Biochemist: A tyrosine on one strand of the target, a DUF3024 domain-containing protein from Bacteroidota, lies against a pair of isoleucines from our nanobody.

The target sequence is MLNLAKEFKHIISSLKILKYVNERTLFTCKVIITFYNKSTLSVKEYRFANKERKYSFHWMDKNHKMIIRWDNAEHWKNISTFPHHKHIGKNVFPTTEITLEQVLIEIEKHINRPKN

The starting nanobody is QVQLVESGGGLVQAGGSLRLSCAASGNIGSINVMGWYRQTPGSQRELVATIIAFLGFFAGNTNYVDSVKGRFTISGDNAKNTVYLQMSSLKPEDTAVYYCNLKSPPFGSFEANNYWGQGTQVTVSS

The two are predicted to dock like this:
Amino acid sequence: MLNLAKEFKHIISSLKILKYVNERTLFTCKVIITFYNKSTLSVKEYRFANKERKYSFHWMDKNHKMIIRWDNAEHWKNISTFPHHKHIGKNVFPTTEITLEQVLIEIEKHINRPKN
Amino acid sequence: QVQLVESGGGLVQAGGSLRLSCAASGNIGSINVMGWYRQTPGSQRELVATIIAFLGFFAGNTNYVDSVKGRFTISGDNAKNTVYLQMSSLKPEDTAVYYCNLKSPPFGSFEANNYWGQGTQVTVSS
């Protein structure tokens, strides 16, 4: 099991927990993560008694414009990975079910990308 | 796994202060609810205070039992994975064994990885 703090603490400047509930019938977690490049990630994770998972990972630039949003809202039934998808600009793309770890890996890669 | 090392207990006169420390080590999850419980002989452990950490950041989401509000403060040190309980204006009824607790479920899991320290005695004399 990976320790996400050890792997990603170096790119995170601050973090705010908006909501955390872990009870027998409901898990909910809402967190805002601010990175050193001033971009932010809105983390929303839900688990329900029937084991259903809902998630949204919304990454925004310093001006609060969306870079990428990963979520599994059931609006895009024709996508091969339904219900899982990602938004880039106005477009929706397939993606497998994604975890916070995988999102943080992608963000770290973008933060560390050399400028041209 | 996870180890919790408590320190800072002892004997103090009423009105005095103590600071408890709890250092967590081992494979700690993404979300950690850390805190303190206390127990007197013949009673169940009661919650005293909690604080939440996410990705190694103590984000200031604290909770206190009413009887200690305004007197006790829970805080964390991100670099040391250590939680402190600053106890002020101590009363004889605060006399108890204080136990550090860490709940560290995997992110998005109902599973409870629940860890306890060995306890530290706090004795408040009148």

Structural biologist: That is the target's Y20, numbering each chain sequentially rather than by an antibody scheme. Every structure and effect here is a prediction, with no binding measurements behind it.

Biochemist: With the starting nanobody as template, what about L to F at position 55 in CDR2, with G to Y at position 108 in CDR3?

Structural biologist: That mutant ranks far lower. L55 lies against the target's L4, A5 and L15, whereas the larger ring keeps L4 and reaches F8, L100, E101 and L104. Y108 rests on target E45, giving up glycine's backbone hydrogen bond to R47. Backbone bonds to target K9 and N22 also vanish, so the added bulk may unsettle both loops.

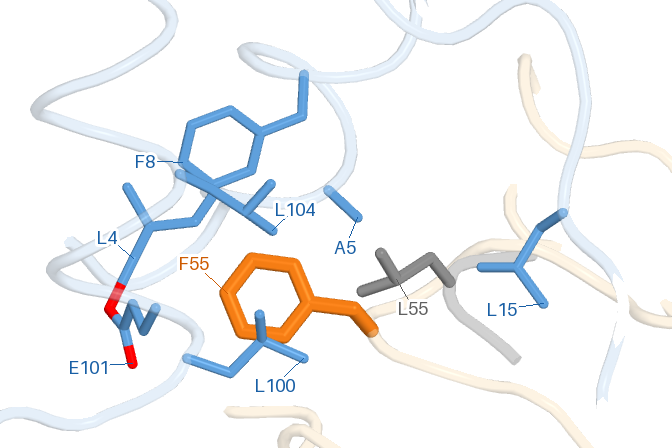
L to F at position 55 near target L4, F8 and L104, with the old side chain gray, the new one orange and target residues blue. Here and below, any dashes link polar atoms that lie close in one sampled model; the text counts only contacts that most of the models share.

Biochemist: And I to V at position 52 with F to L at position 54, both in CDR2?

Structural biologist: Far lower than the template. V52 keeps the isoleucine's contacts with target I17 and Y20. F54 spans the target's L15, I17, V31 and L100, but leucine reaches only L15 and V31. Together, the smaller side chains probably underfill this hydrophobic surface.

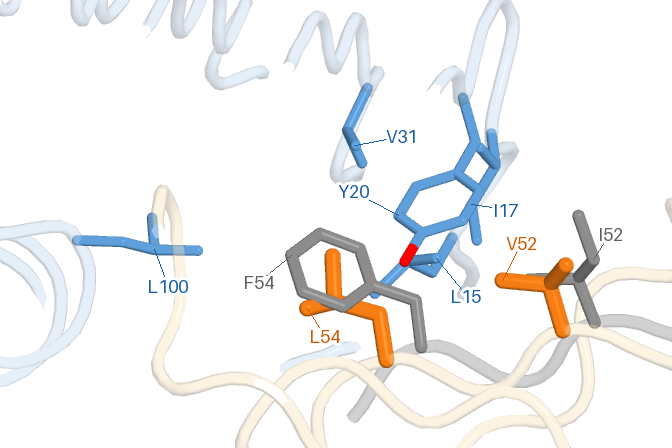
I to V at position 52 and F to L at position 54, with target L15, I17, Y20, V31 and L100.

Biochemist: What of I to D at position 31 and V to R at position 33 in CDR1, plus G to R at position 108?

Structural biologist: The combination ranks far lower. D31 hydrogen-bonds to target Y20 but loses the isoleucine's contact with F27. V33 grazes Y20, while R33 finds no stable partner. R108 leans on target F27 and forms a salt bridge with E45, yet the binder's F107 leaves C29, E45 and L100. The new polar bonds may not repay the lost packing.

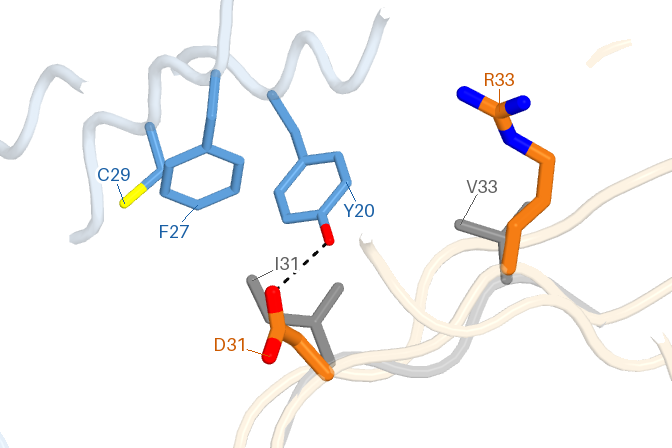
I to D at position 31 and V to R at position 33, near target Y20, F27 and C29.

Biochemist: How does F to E at position 57, in CDR2, fare?

Structural biologist: It ranks far lower, with no reliable placement on the target. F57 covers the target's K9, I12 and L15. Glutamate might seem a partner for that lysine, but the spot appears to need a nonpolar side chain.

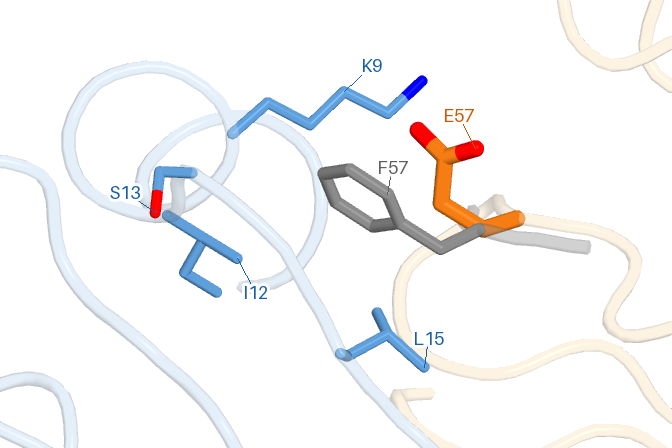
F to E at position 57, near target K9, I12 and L15.

Biochemist: Suppose we take L to R at position 55 with P to D at position 105, in CDR3.

Structural biologist: The ranking falls far lower, and the binding pose is uncertain. P105 only brushes target Y20 and N22, whereas L55 sits among nonpolar side chains. Burying arginine there could be costly, though the aspartate may contribute too.

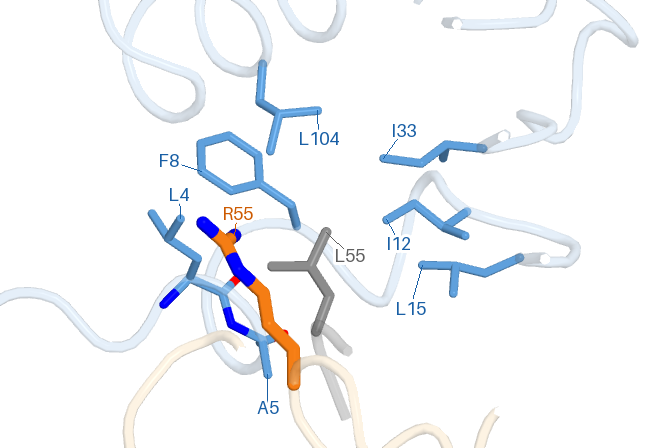
L to R at position 55, laid onto the template's pose near target L4, A5 and L15.

Biochemist: What about G to A at position 56 in CDR2, with P to L at position 105?

Structural biologist: This pair ranks lower. G56 makes a backbone hydrogen bond to target K9, while alanine merely skims A5 and K9. L105 hardly meets target Y20, N22 and F27, and the binder's S109 loses its backbone bond to N22. CDR2 may need glycine's flexibility, but neither change is isolated.

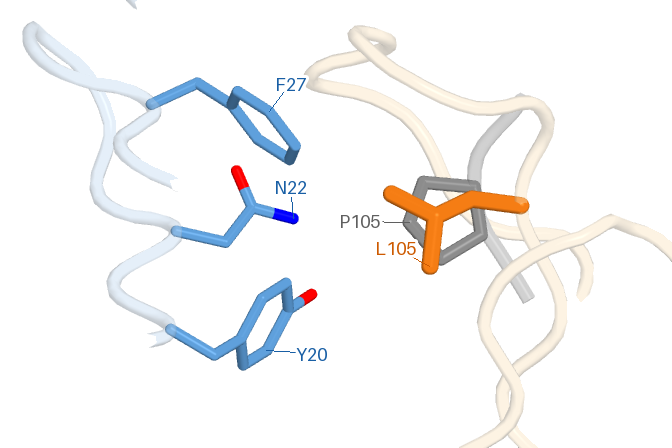
P to L at position 105, near target Y20, N22 and F27.

Biochemist: And F to L at position 54 alone?

Structural biologist: It ranks lower. Leucine retains the target's L15, I17 and V31 but misses L100, and the binder's I31 slips off target F27. The ring's broader reach seems to matter.

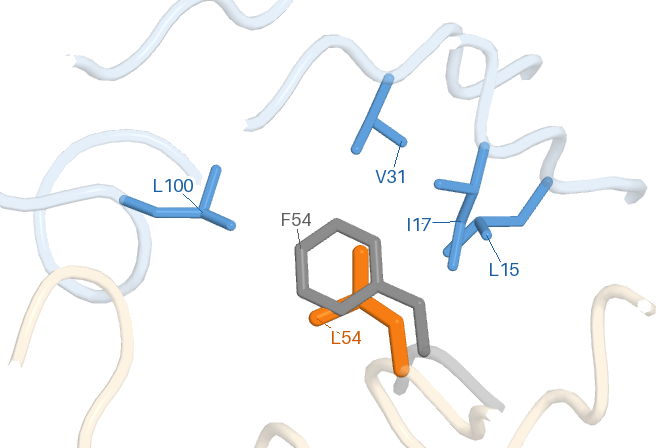
F to L at position 54, among target L15, I17, V31 and L100.

Biochemist: How about F to D at position 54?

Structural biologist: That ranks far lower, and no convincing complex emerges. Aspartate is short and charged, so it would probably leave a gap and shed its water without finding a partner among those hydrophobic residues.

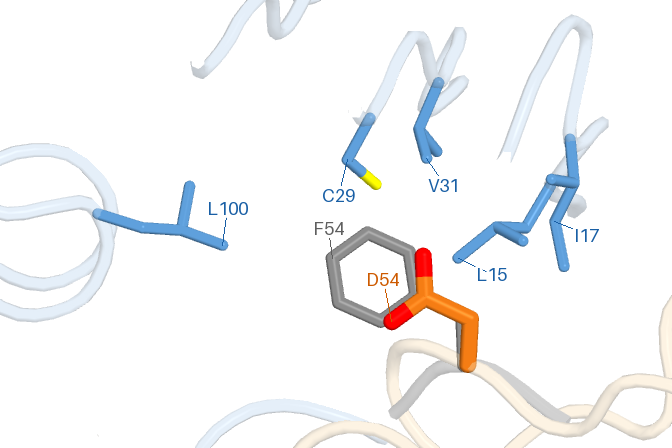
F to D at position 54, laid onto the template's pose among target L15, I17, V31 and L100.

Biochemist: What follows from V to T at position 33 with P to R at position 105?

Structural biologist: A mutant that ranks higher and becomes the template. T33 loses valine's faint contact with target Y20, while R105 settles against N22, which proline only brushes. The binder's G108 loses its bond to target R47. Arginine's reach may help, though these contacts explain little.

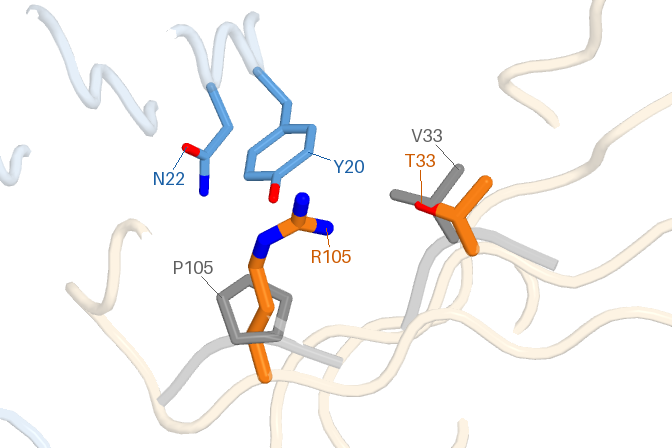
V to T at position 33 and P to R at position 105, near target Y20 and N22.

Biochemist: From there, what about F to L at position 57, R to N at position 105 and G to S at position 108?

Structural biologist: The mutant ranks about level, so the template stays. L57 preserves the ring's contacts with target K9, I12 and L15. N105 hydrogen-bonds to target Y20 and N22, and S108 to E45 and R47. However, the binder's I52 leaves Y20 and its L55 leaves A5 and L15, so gains and losses may cancel.

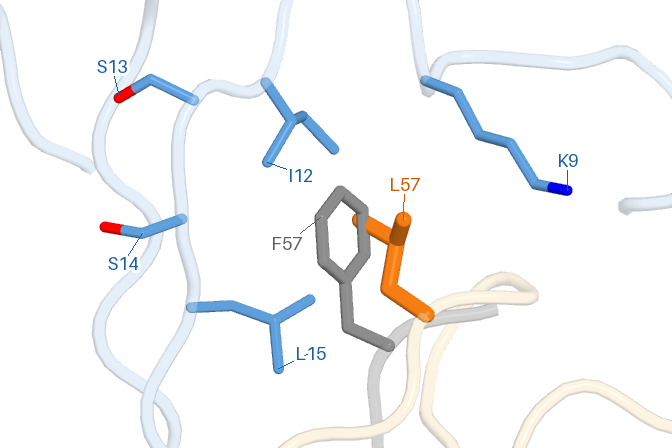
F to L at position 57, beside target K9, I12 and L15.

Biochemist: And R to L at position 105 by itself?

Structural biologist: It ranks lower than the template. Leucine lies on target Y20 instead of N22. The binder's F107 loses target F27 and its S109 loses the backbone bond to N22, suggesting that CDR3 sits less well.

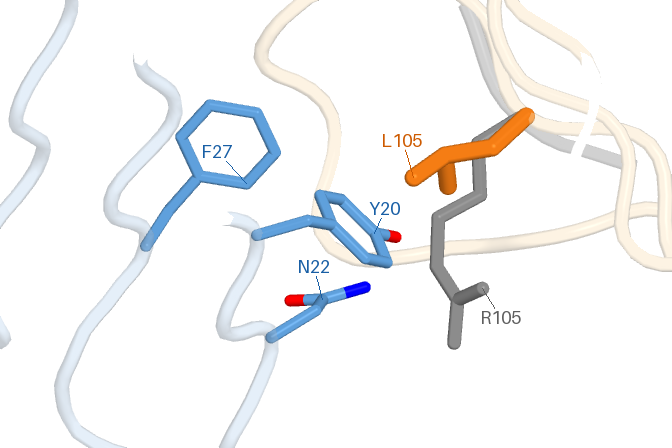
R to L at position 105, near target Y20, N22 and F27.

Biochemist: In CDR1, what about N to H at position 27, S to Y at position 30 and T to V at position 33?

Structural biologist: Together they rank higher, giving a new template with a shifted pose. H27 just reaches target L2, where asparagine has no steady partner. S30 only grazes target L4, but Y30 rests on L100, and the restored V33 meets Y20. The binder's F54 adds target C29, its L55 trades A5 for L104, and its R105 hydrogen-bonds to N22. Wider hydrophobic coverage is a plausible cause, though no single change can take the credit.

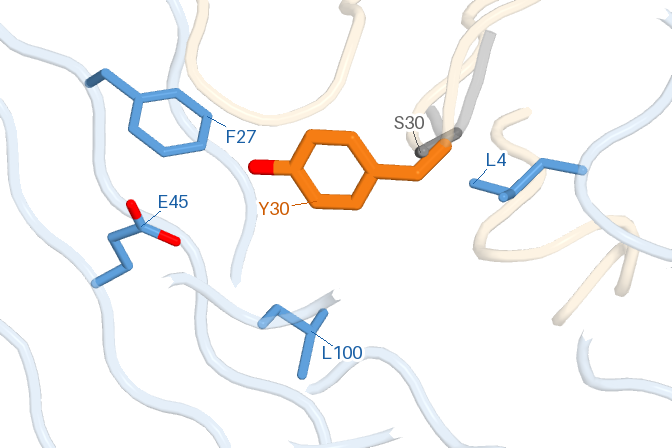
S to Y at position 30, with target L4, F27, E45 and L100.

Biochemist: What does F to I at position 110, in CDR3, do?

Structural biologist: It leaves the ranking essentially unchanged, and we keep the template. F110 lies along the target's R47 and K51, whereas isoleucine scarcely reaches R47. Those contacts apparently contribute little in this pose.

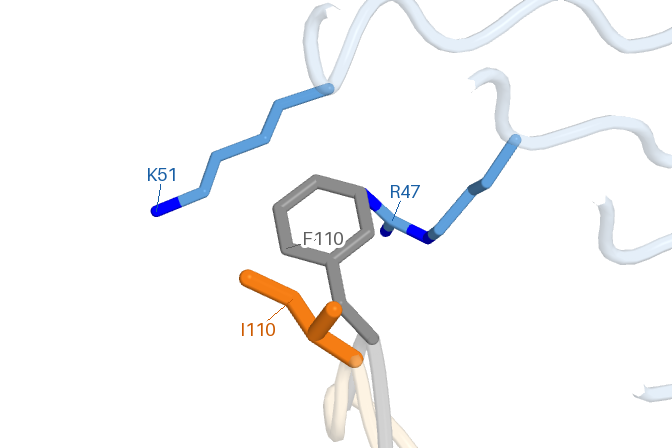
F to I at position 110, near target R47 and K51.

Biochemist: Consider I to Y at position 52, G to I at position 56 and R to V at position 105.

Structural biologist: That set ranks far lower and has no dependable pose. Tyrosine could crowd target I17 and Y20, where I52 fits. Branched isoleucine could strain the loop beside target A5 and K9, and valine cannot make arginine's hydrogen bond to N22. Any of these might be responsible.

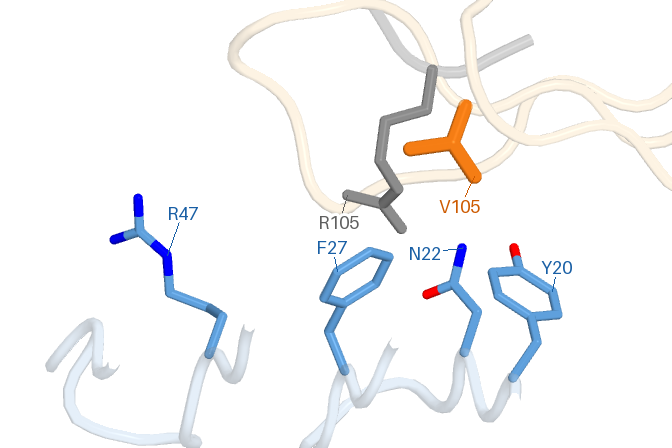
R to V at position 105, near target Y20, N22, F27 and R47.

Biochemist: And R to L at position 105 on the current template?

Structural biologist: Here it ranks higher and is carried forward. R105 bonds to target N22 and touches F27, but sits near the like-charged R47. Leucine keeps F27 without that charge. The binder's F110 gains target F27 and a backbone bond to N22, and its F107 gains F8, although its I31 loses F27. Since the same change ranks lower before the CDR1 changes, its value seems to depend on the shifted pose.

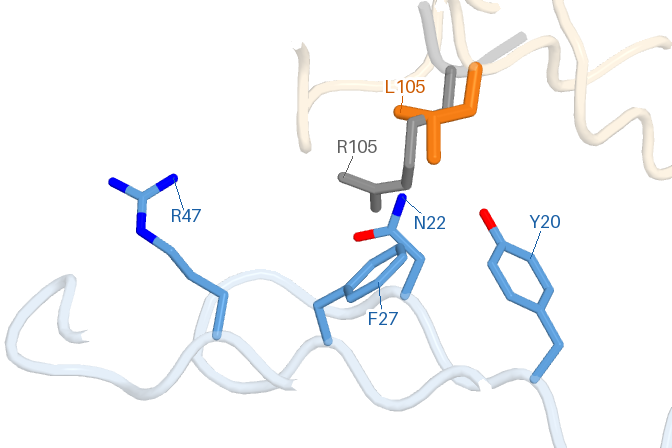
R to L at position 105, with target Y20, N22, F27 and R47.

Biochemist: What about G to D at position 26 in CDR1, with I to L at position 52?

Structural biologist: The result ranks far lower. D26 skims target N3, as glycine does, and also K6. L52 still meets target I17 and Y20. But the pose moves, taking the binder's Y30 off L100 and its L55 off I12 and L104. Either the lost glycine or the altered branching could cause that.

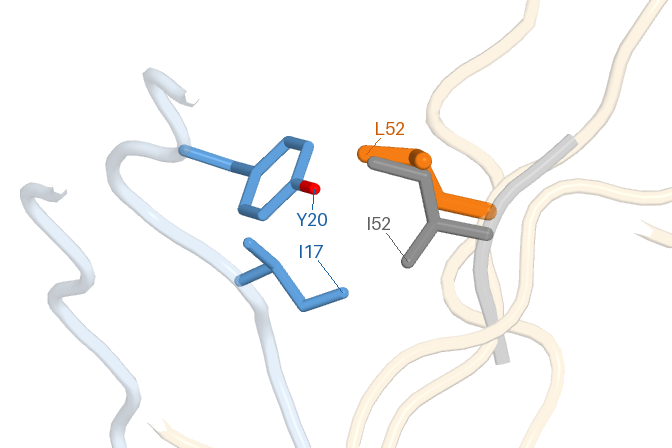
I to L at position 52, against target I17 and Y20.

Biochemist: And Y to E at position 30 with F to L at position 110?

Structural biologist: Far lower in the ranking. E30 touches target L4 instead of L100. In this template F110 spreads over the target's F27, E45, R47 and R53 and bonds to N22 through its backbone, while leucine meets only L26 and F27. The binder's V33 also leaves Y20. Losing both rings probably weakens the predicted binding, in unknown shares.

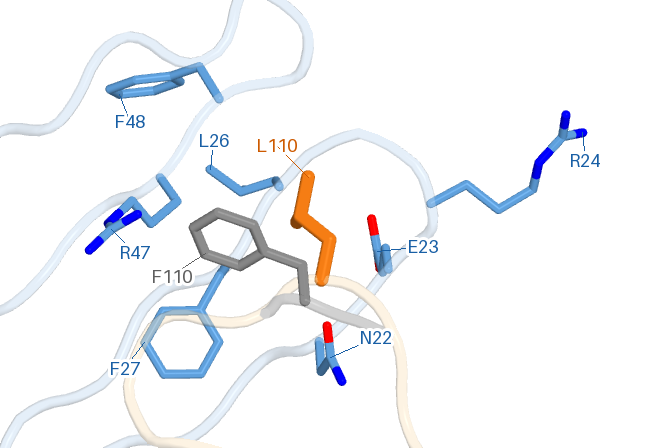
F to L at position 110, with the template laid onto the new pose near target N22, L26, F27 and R47.

Biochemist: What about F to Y at position 54, F to Y at position 57 and A to I at position 59, all in CDR2?

Structural biologist: This mutant ranks far lower, without a trustworthy pose. The tyrosines would bring hydroxyls to the largely nonpolar surfaces under F54 and F57, and isoleucine adds bulk where A59 already meets target I17. Buried polarity or crowding could explain it.

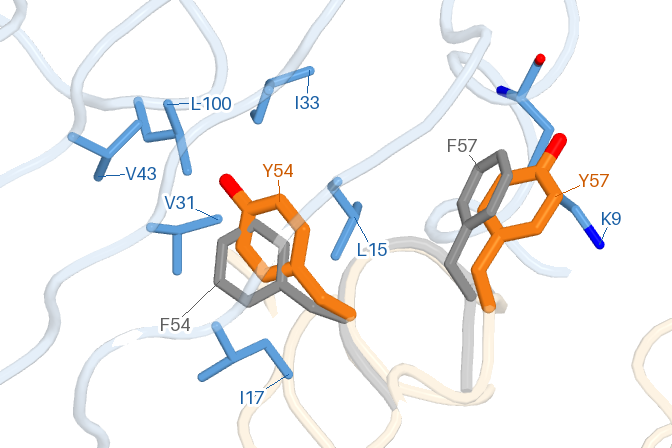
F to Y at positions 54 and 57, laid onto the template's pose near target K9, L15, V31 and L100.

Biochemist: Which design is best overall?

Structural biologist: The template carrying N to H at position 27, S to Y at position 30 and P to L at position 105. It ranks far higher than the start, with a confidently predicted interface.

Its sequence is QVQLVESGGGLVQAGGSLRLSCAASGHIGYINVMGWYRQTPGSQRELVATIIAFLGFFAGNTNYVDSVKGRFTISGDNAKNTVYLQMSSLKPEDTAVYYCNLKSLPFGSFEANNYWGQGTQVTVSS

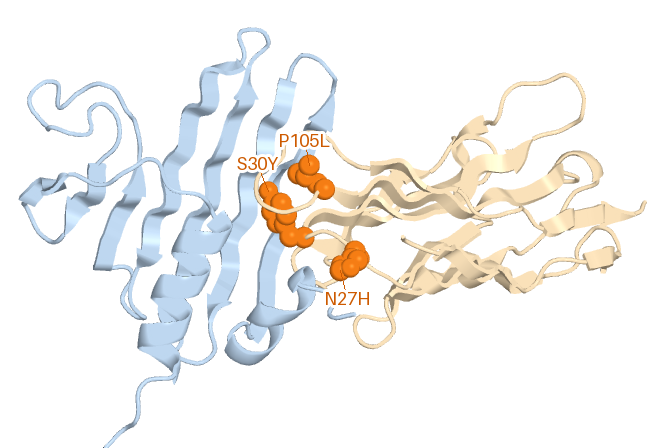
The whole final complex, with the target pale blue, the binder pale orange and side chains that differ from the start as orange spheres.

Biochemist: So what does this target want from a binder?

Structural biologist: The predictions favor a hydrophobic CDR2, with F54 on the target's L15, I17, C29, V31 and L100, and a nonpolar residue at 57 over K9, I12 and L15. The best design keeps I52, L55 and a small A59 alongside, while G56 and the framework's N61 and N78 supply hydrogen bonds to target K9 and I17.

In CDR1, the predictions favor Y30 on target L100, with I31 and V33 against Y20. With that CDR1, leucine is preferred to arginine at 105, beside target F27 and R47, and the binder's F107 and F110 extend the packing.

They argue against shrinking F54 or putting acids at 54 or 57 and, less certainly because the changes come in groups, against enlarging G56 or adding bulk or charge elsewhere in CDR2. Extra polar bonds bring no predicted gain in the mutants where they come with lost packing.